Scientist: The target is the bacterial nucleoid-associated protein Mal48_38710: MFKGLSNLASLMANAGELKAKAAEVKDRIAAVRVEGSSGGGMVKVDASGDHRILSITIEETLLVSNDKEMLEDLILAATNQALDLAKKAAASEMTELAGGLGIPGLEDAISKFGASDSPM

The starting nanobody, numbered sequentially along its chain, is: QVQLVESGGGMVQPGGSLRLSCAASGFTFSKYSMSWVRRAPGKGPEWVSYISTKKGSILYADSVKGRFTISRDNAKNTLYLQMNSLKPEDTALYYCARGYYVTESENYWGQGTQVTVSS

Predicted structure:
């Protein structure tokens, strides 16, 4: 009788803890900062782990070259590199969560949260 | 159809030289900037050098600066890379590409040409 109620309370507490930790990882992903660059540093692009472009920095020497094609090529390349780095950093945070907790079924639960683009 | 055909690779000893060529067809070559990109064994693509359609707008990766020279001949639709003072770390499959960086869907490069630098 008390065993049945204690097991249910434990299951509900564990589910709440998993949801709280998943939200923590989501926040950590959003706090990740990465930098893409191109042209030996002439263009630098900062992005977050949740794929927001935060800043673009362009060296003055690139602007005074008056070469629109080179400017556009370098911005494109630095931006794509920043986005690729952000994707890798976000994946690393998800993997660290799964590997660091060692809770049975945790990887399945994290996969369920990660695969859930559906609204609740 | 856009085609880029690389050639001129081979085996050389450290300190040697090679000249790579890239024959372009299927587009107006003179209207596009061009790059050399290399892929070493077990590594992802690494940008090497860039040349715009304008004269004098040339860029090099730090690892090759002073050793490699990019050039183009718009009349022959050909891109070149002169590689001097080659090192073992230059061993890679070398590709030419349009632009500085291209996505997979807009990534026009050929099969590449192998450069191997070893004793």
């Amino acid at each position: 009788m008390f065993k049945g109620l204690s097991n249910l309370a434990s299951l509900m507490a564990n589910a709440g803890e998993l949801k709280a930790k998943a939200a923590e990882v989501k926040d950590r992903i959003a706090a990740v900062r990465v930098e893409g660059s191109s042209g030996g540093g002439m263009v630098k692009v900062d992005a977050s782990g949740d794929h927001r472009i935060l800043s673009i920095t362009i060296e003055e020497t690139l602007l005074v070259s008056n070469d629109k094609e080179m400017l556009e090529d370098l911005i494109l390349a630095a931006t794509n590199q920043a986005l690729d780095l952000a994707k890798k950093a976000a994946a690393s945070e998800m993997t660290e969560l799964a590997g660091g907790l060692g809770i049975p079924g945790l990887e399945d639960a994290i996969s369920k949260f990660g695969a859930s683009d559906s609204p609740m | 159809q856009v085609q880029l055909v690389e050639s001129g690779g081979g085996m050389v000893q450290p300190g040697g030289s090679l000249r790579l060529s890239c024959a372009a067809s299927g587009f107006t070559f003179s209207k596009y900037s061009m790059s050399w990109v290399r892929r070493a064994p077990g590594k992802g693509p690494e940008w090497v050098s860039y040349i715009s359609t304008k004269k004098g707008s040339i860029l090099y990766a730090d690892s090759v600066k002073g050793r490699f020279t990019i050039s183009r001949d718009n009349a022959k639709n050909t891109l070149y890379l002169q590689m001097n003072s080659l090192k073992p770390e230059d061993t890679a499959l070398y590709y030419c590409a349009r632009g500085y960086y291209v996505t997979e869907s807009e990534n026009y490069w050929g099969q590449g040409t192998q450069v191997t630098v070893s004793s």

All structures and effects on binding here are computed, not measured.

Binder residues G99 and Y101, in CDR3, make no steady target contact. Does G99->D + Y101->F strengthen binding?

Colleague: No, predicted binding gets weaker. The mutant has no reliable pose, and neither edit can be blamed separately.

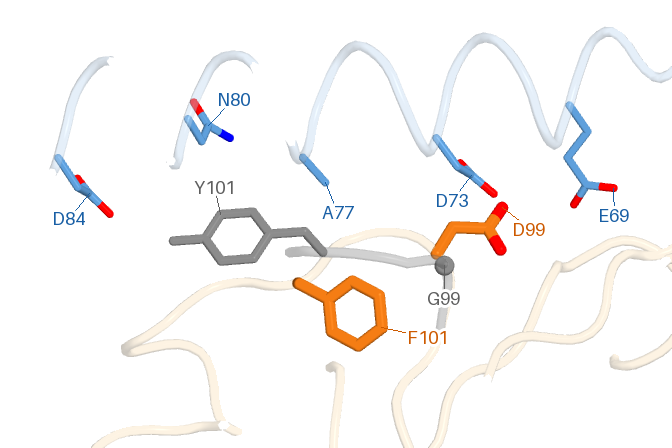
G99->D + Y101->F laid onto the earlier pose, with old side chains gray, new ones orange and target residues, including D73 and A77, blue. These views use one predicted model apiece and draw its polar contacts as dashes; the text counts only contacts that most of the models share.

Scientist: The binder's Y100 lies against target S38, G39, D73, L74 and A77, and hydrogen-bonds to the G39 backbone. Does Y100->R weaken the interaction?

Colleague: Yes, it weakens the modelled interaction, and the binder's placement becomes uncertain. A long, charged side chain may suit this partly nonpolar patch poorly.

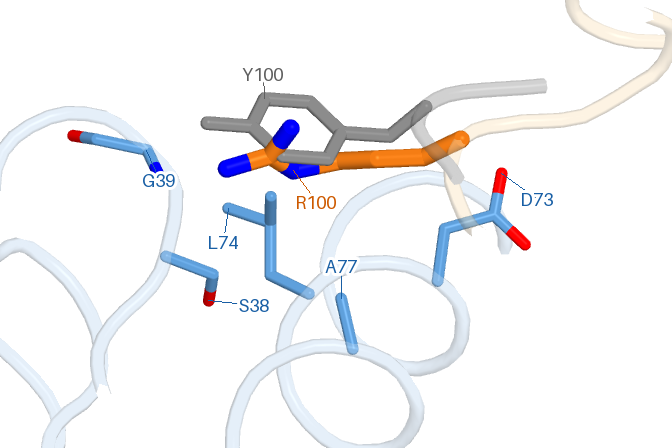
Y100->R beside target S38, G39, D73, L74 and A77.

Scientist: With Y101->W alone, enlarging a ring that lacks steady contacts, is binding tighter or looser than in the best design so far?

Colleague: Neither; it is predicted to bind about as well. Tryptophan only grazes target A77, probably burying too little surface to matter.

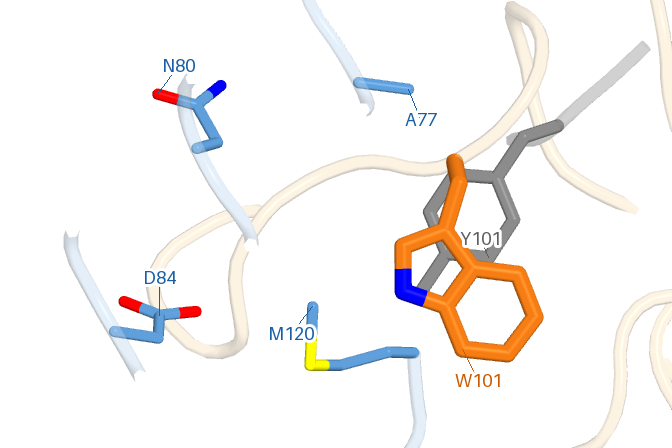
Y101->W with target A77, N80 and D84.

Scientist: In CDR2, Y50 rests on target M70 and D73 and hydrogen-bonds to D73. Is Y50->L worth pursuing?

Colleague: No, it is expected to bind worse. No dependable pose emerges, but leucine lacks both the ring and the hydroxyl that likely anchor this spot.

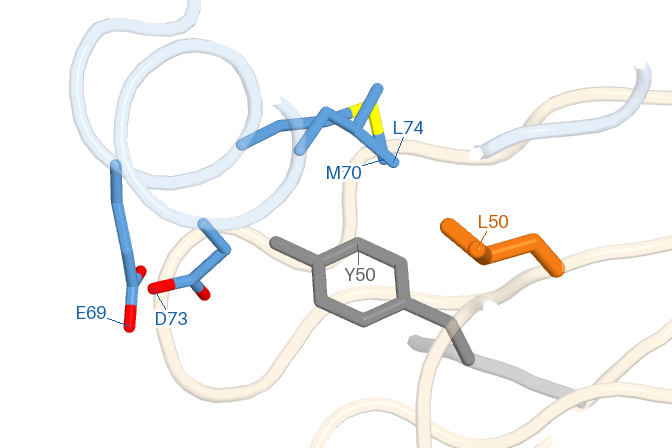
Y50->L with target M70 and D73.

Scientist: The binder's S57 hydrogen-bonds to target D67 and touches M70. Does S57->M weaken or strengthen binding?

Colleague: It weakens predicted binding and leaves the pose in doubt. Methionine cannot donate serine's hydrogen bond, and its length may cause crowding.

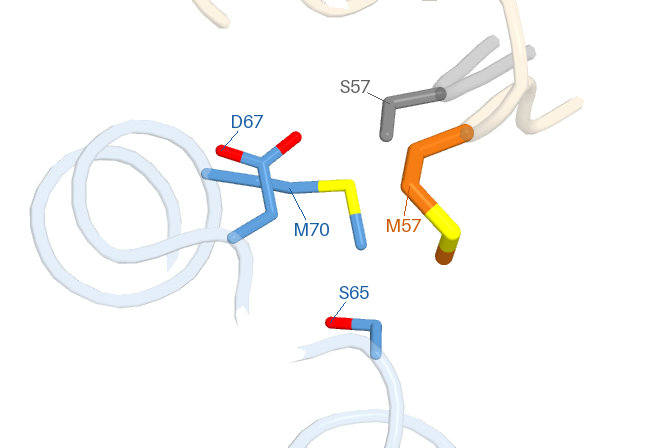
S57->M near target S65, D67 and M70.

Scientist: L59, also in CDR2, sits against target M70 and L74. Does L59->M strengthen binding?

Colleague: No, computed binding stays about the same. Methionine keeps both nonpolar contacts, which may explain the tolerance, although binder S52 loses its hydrogen bond to target D67.

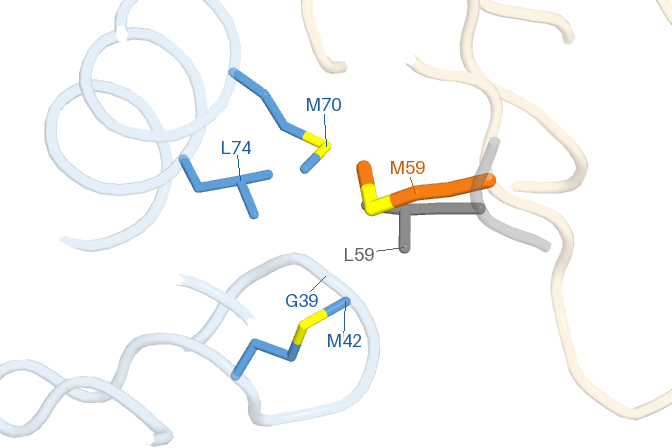
L59->M with target M42, M70 and L74.

Scientist: Does Y50->R, replacing the binder's tyrosine on target M70 and D73, weaken the interaction?

Colleague: Yes, the predicted interaction is far weaker, with no trustworthy pose. A nearby aspartate does not guarantee a salt bridge. Like leucine, arginine probably cannot reproduce tyrosine's combination of flat packing and a well-placed hydrogen bond.

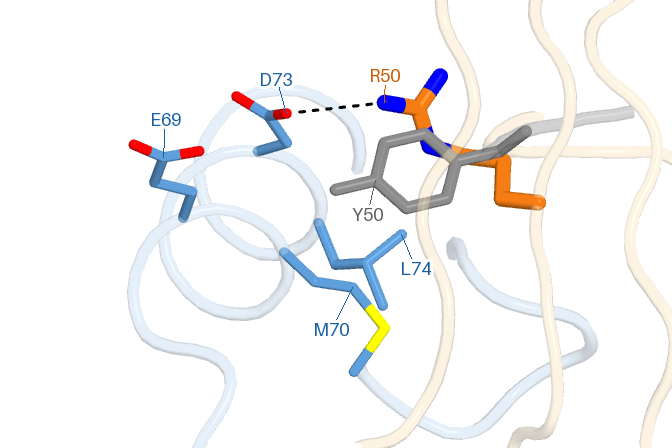
Y50->R beside target E69, M70 and D73.

Scientist: L59->S changes the binder's leucine on target M70 and L74. Does this mutant bind more tightly or more loosely?

Colleague: More loosely, in the prediction, and its placement is unclear. Since methionine is tolerated and small, polar serine is not, the position seems to need nonpolar bulk.

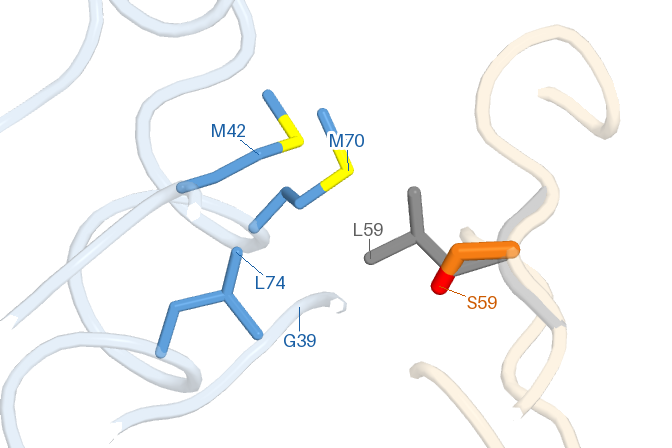
L59->S laid onto the earlier pose, with target M70 and L74.

Scientist: Y100->P replaces the CDR3 tyrosine spanning target S38, G39, D73, L74 and A77. Is it worth pursuing?

Colleague: Yes, it is predicted to bind better and becomes the best design so far. Proline touches only target D73, while binder V102 gains contact with target N80. Proline restricts the backbone and may set the loop in a favorable shape, which arginine would not do.

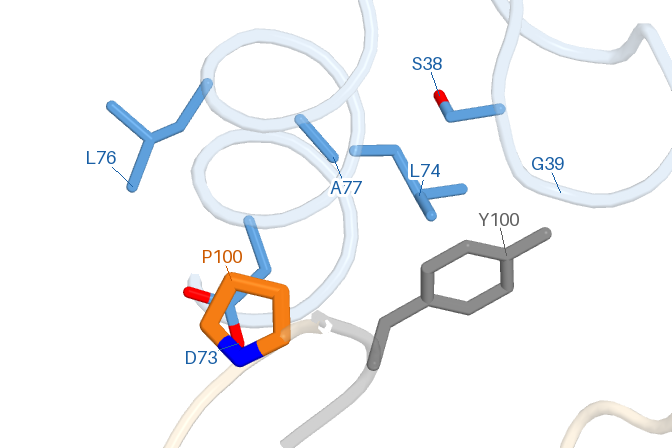
Y100->P with target G39, D73, L74 and A77.

Scientist: With P100 carried forward, binder E104 forms a salt bridge with target K88 but lies against the like-charged D84. Does E104->D weaken or strengthen binding?

Colleague: Neither; modelled binding is steady, so E104 stays. The shorter aspartate makes no lasting contact, perhaps giving up attraction and repulsion together.

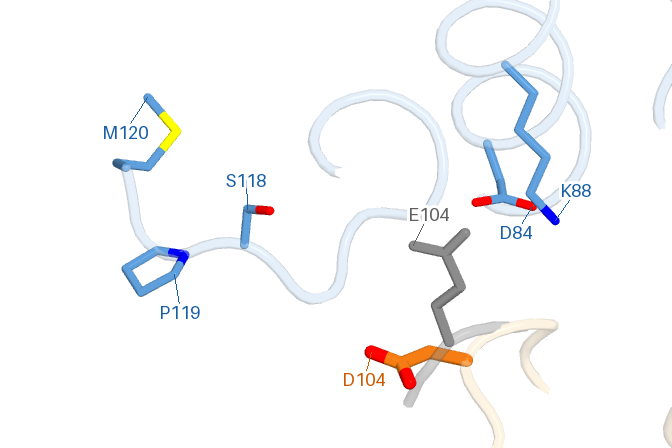
E104->D near target D84 and K88.

Scientist: In CDR1, S33 hydrogen-bonds to target D73 and has a backbone hydrogen bond with E69. Does S33->Y strengthen binding?

Colleague: No, predicted binding gets far weaker, and the binder cannot be placed reliably. A large ring probably does not fit where serine approaches these acids.

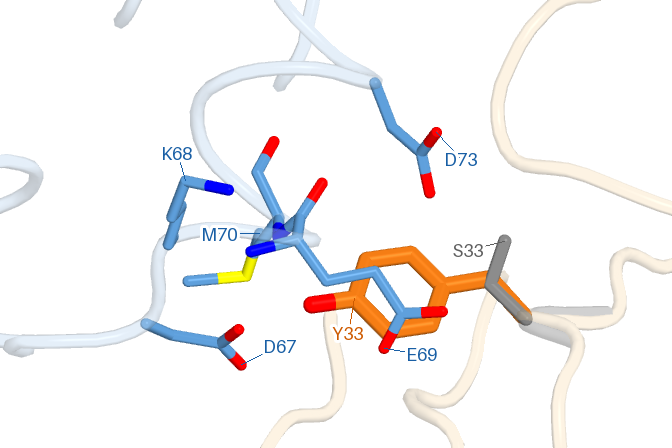
S33->Y laid onto the earlier pose, with target E69 and D73.

Scientist: Binder V102 touches target N80, while binder S105 has no steady partner. Does V102->G + S105->E weaken the interaction?

Colleague: No, the computed interaction tightens, and both edits are kept. G102 makes a backbone hydrogen bond to target Q81. Binder P100 gains contact with target A77, and binder T103 with target D84. E105 touches target D117, though its charge is unfavorably close to both D117 and D84. Glycine may let the loop settle against the helix, but neither edit is isolated, so the credit goes to the pair.

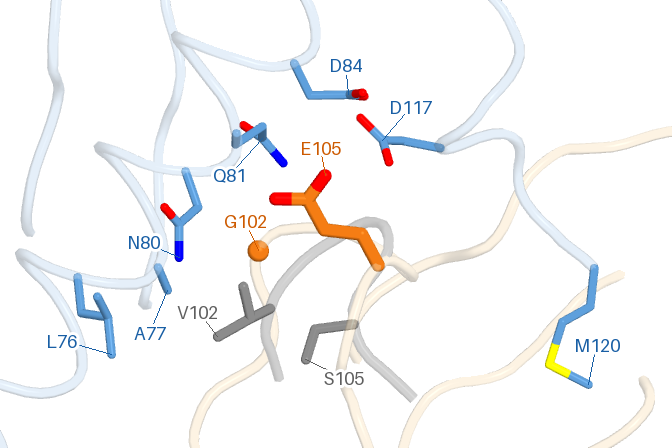
V102->G + S105->E with target N80, Q81, D84 and D117.

Scientist: In CDR2, T53 rests on target E69 and hydrogen-bonds to it through both side chain and backbone. Does the T53->A mutant bind more tightly or more loosely than the best design so far?

Colleague: More tightly, as modelled, so A53 is carried forward. It keeps only the backbone bond, but binder K54 adds another to target E69, and binder S57 now rests against target D67. Binder L59 loses contact with target M42. The smaller side chain may let the CDR2 backbone sit closer.

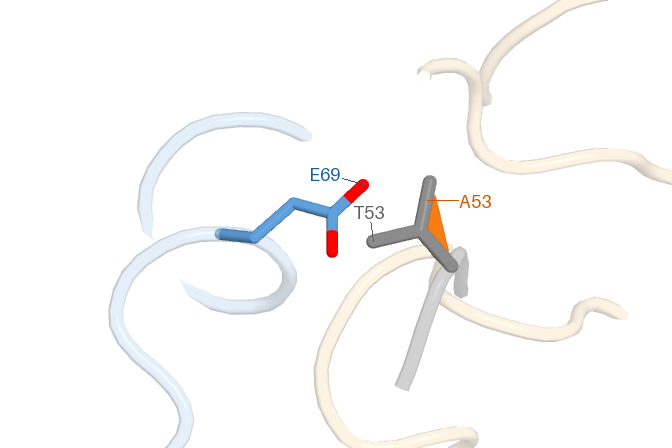
T53->A beside target E69.

Scientist: Y32, in CDR1, only brushes target E69. Is Y32->F worth pursuing?

Colleague: Not for binding, which is predicted to be unchanged. Phenylalanine makes the same glancing contact, suggesting that the hydroxyl contributes little.

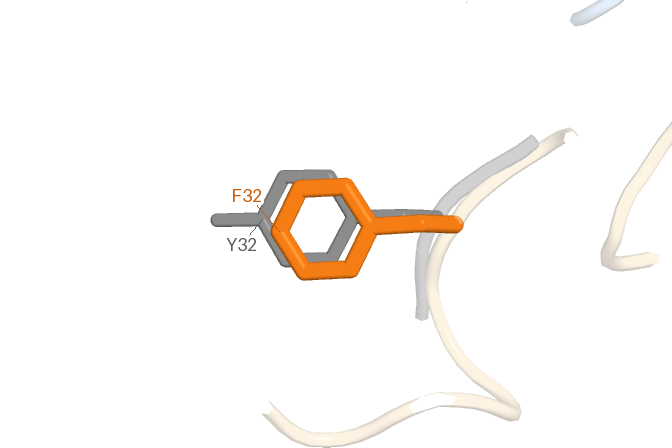
Y32->F, with no target residue close enough to draw.

Scientist: Binder S33 still hydrogen-bonds to target D73. Does S33->N weaken or strengthen binding?

Colleague: It weakens computed binding. Asparagine keeps that bond, but binder A53 and K54 both lose their backbone bonds to target E69. Even modest extra bulk here seems to displace the neighboring loop.

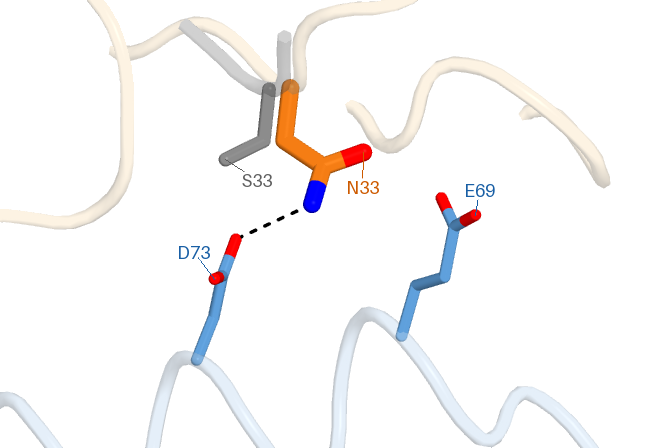
S33->N with target E69 and D73.

Scientist: In CDR3, E106 leans on target N80. Does E106->D strengthen binding?

Colleague: No, expected binding stays about the same, and E106 remains. Aspartate has no steady contact, so touching N80 from here probably matters little.

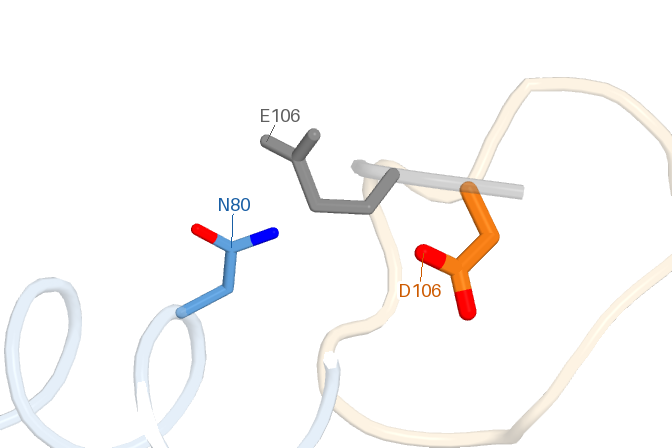
E106->D near target N80.

Scientist: Does S33->R, replacing the binder's serine bonded to target D73, weaken the interaction?

Colleague: Yes, the predicted interaction is much weaker, with no credible pose. Positive charge might seem suited to target E69 and D73, but tyrosine, asparagine and arginine all point to a shortage of room.

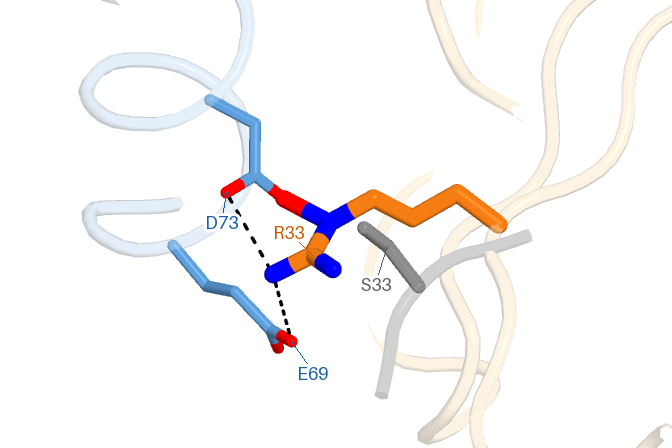
S33->R beside target E69 and D73.

Scientist: Which design is best overall?

Colleague: The one carrying T53->A + Y100->P + V102->G + S105->E, predicted to bind far better than the start: QVQLVESGGGMVQPGGSLRLSCAASGFTFSKYSMSWVRRAPGKGPEWVSYISAKKGSILYADSVKGRFTISRDNAKNTLYLQMNSLKPEDTALYYCARGPYGTEEENYWGQGTQVTVSS

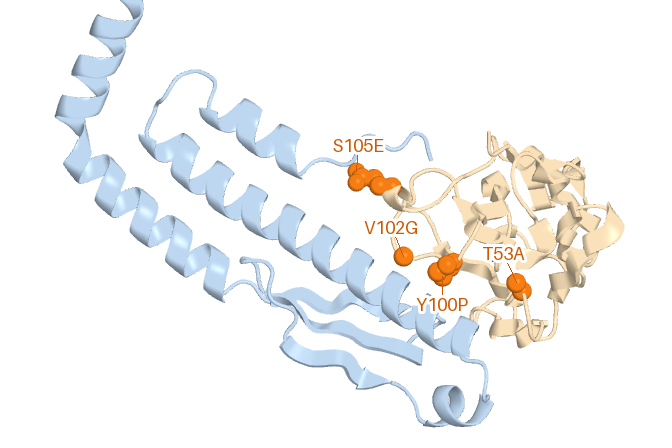
The whole final complex, with the target pale blue, the binder pale orange and side chains that differ from the start as orange spheres.

Scientist: What does this target want from a binder?

Colleague: The predictions favor neutral hydrogen-bonding groups against its acids. Binder S33 and Y50 meet target D73, binder S52 and S57 meet target D67, and the backbone of binder A53 and K54 meets target E69. Beside these, target M70 and L74 favor nonpolar cover, with the binder's Y50 ring on M70 and leucine or methionine at 59 on both.

Loop fit appears to matter more than how much one side chain touches. The predictions prefer alanine at binder position 53, proline at 100 against target D73 and A77, and G102 together with E105, with CDR3 reaching target Q81 and D84. Conservative edits at binder positions 32, 104 and 106 change little, as does tryptophan at 101.

They disfavor larger side chains at binder position 33, methionine at 57, serine at 59, replacing Y50, and D99 paired with F101. Although the site is acidic, arginine at 33, 50 or 100 lowers predicted binding, so opposite charge seems to be no substitute for fit.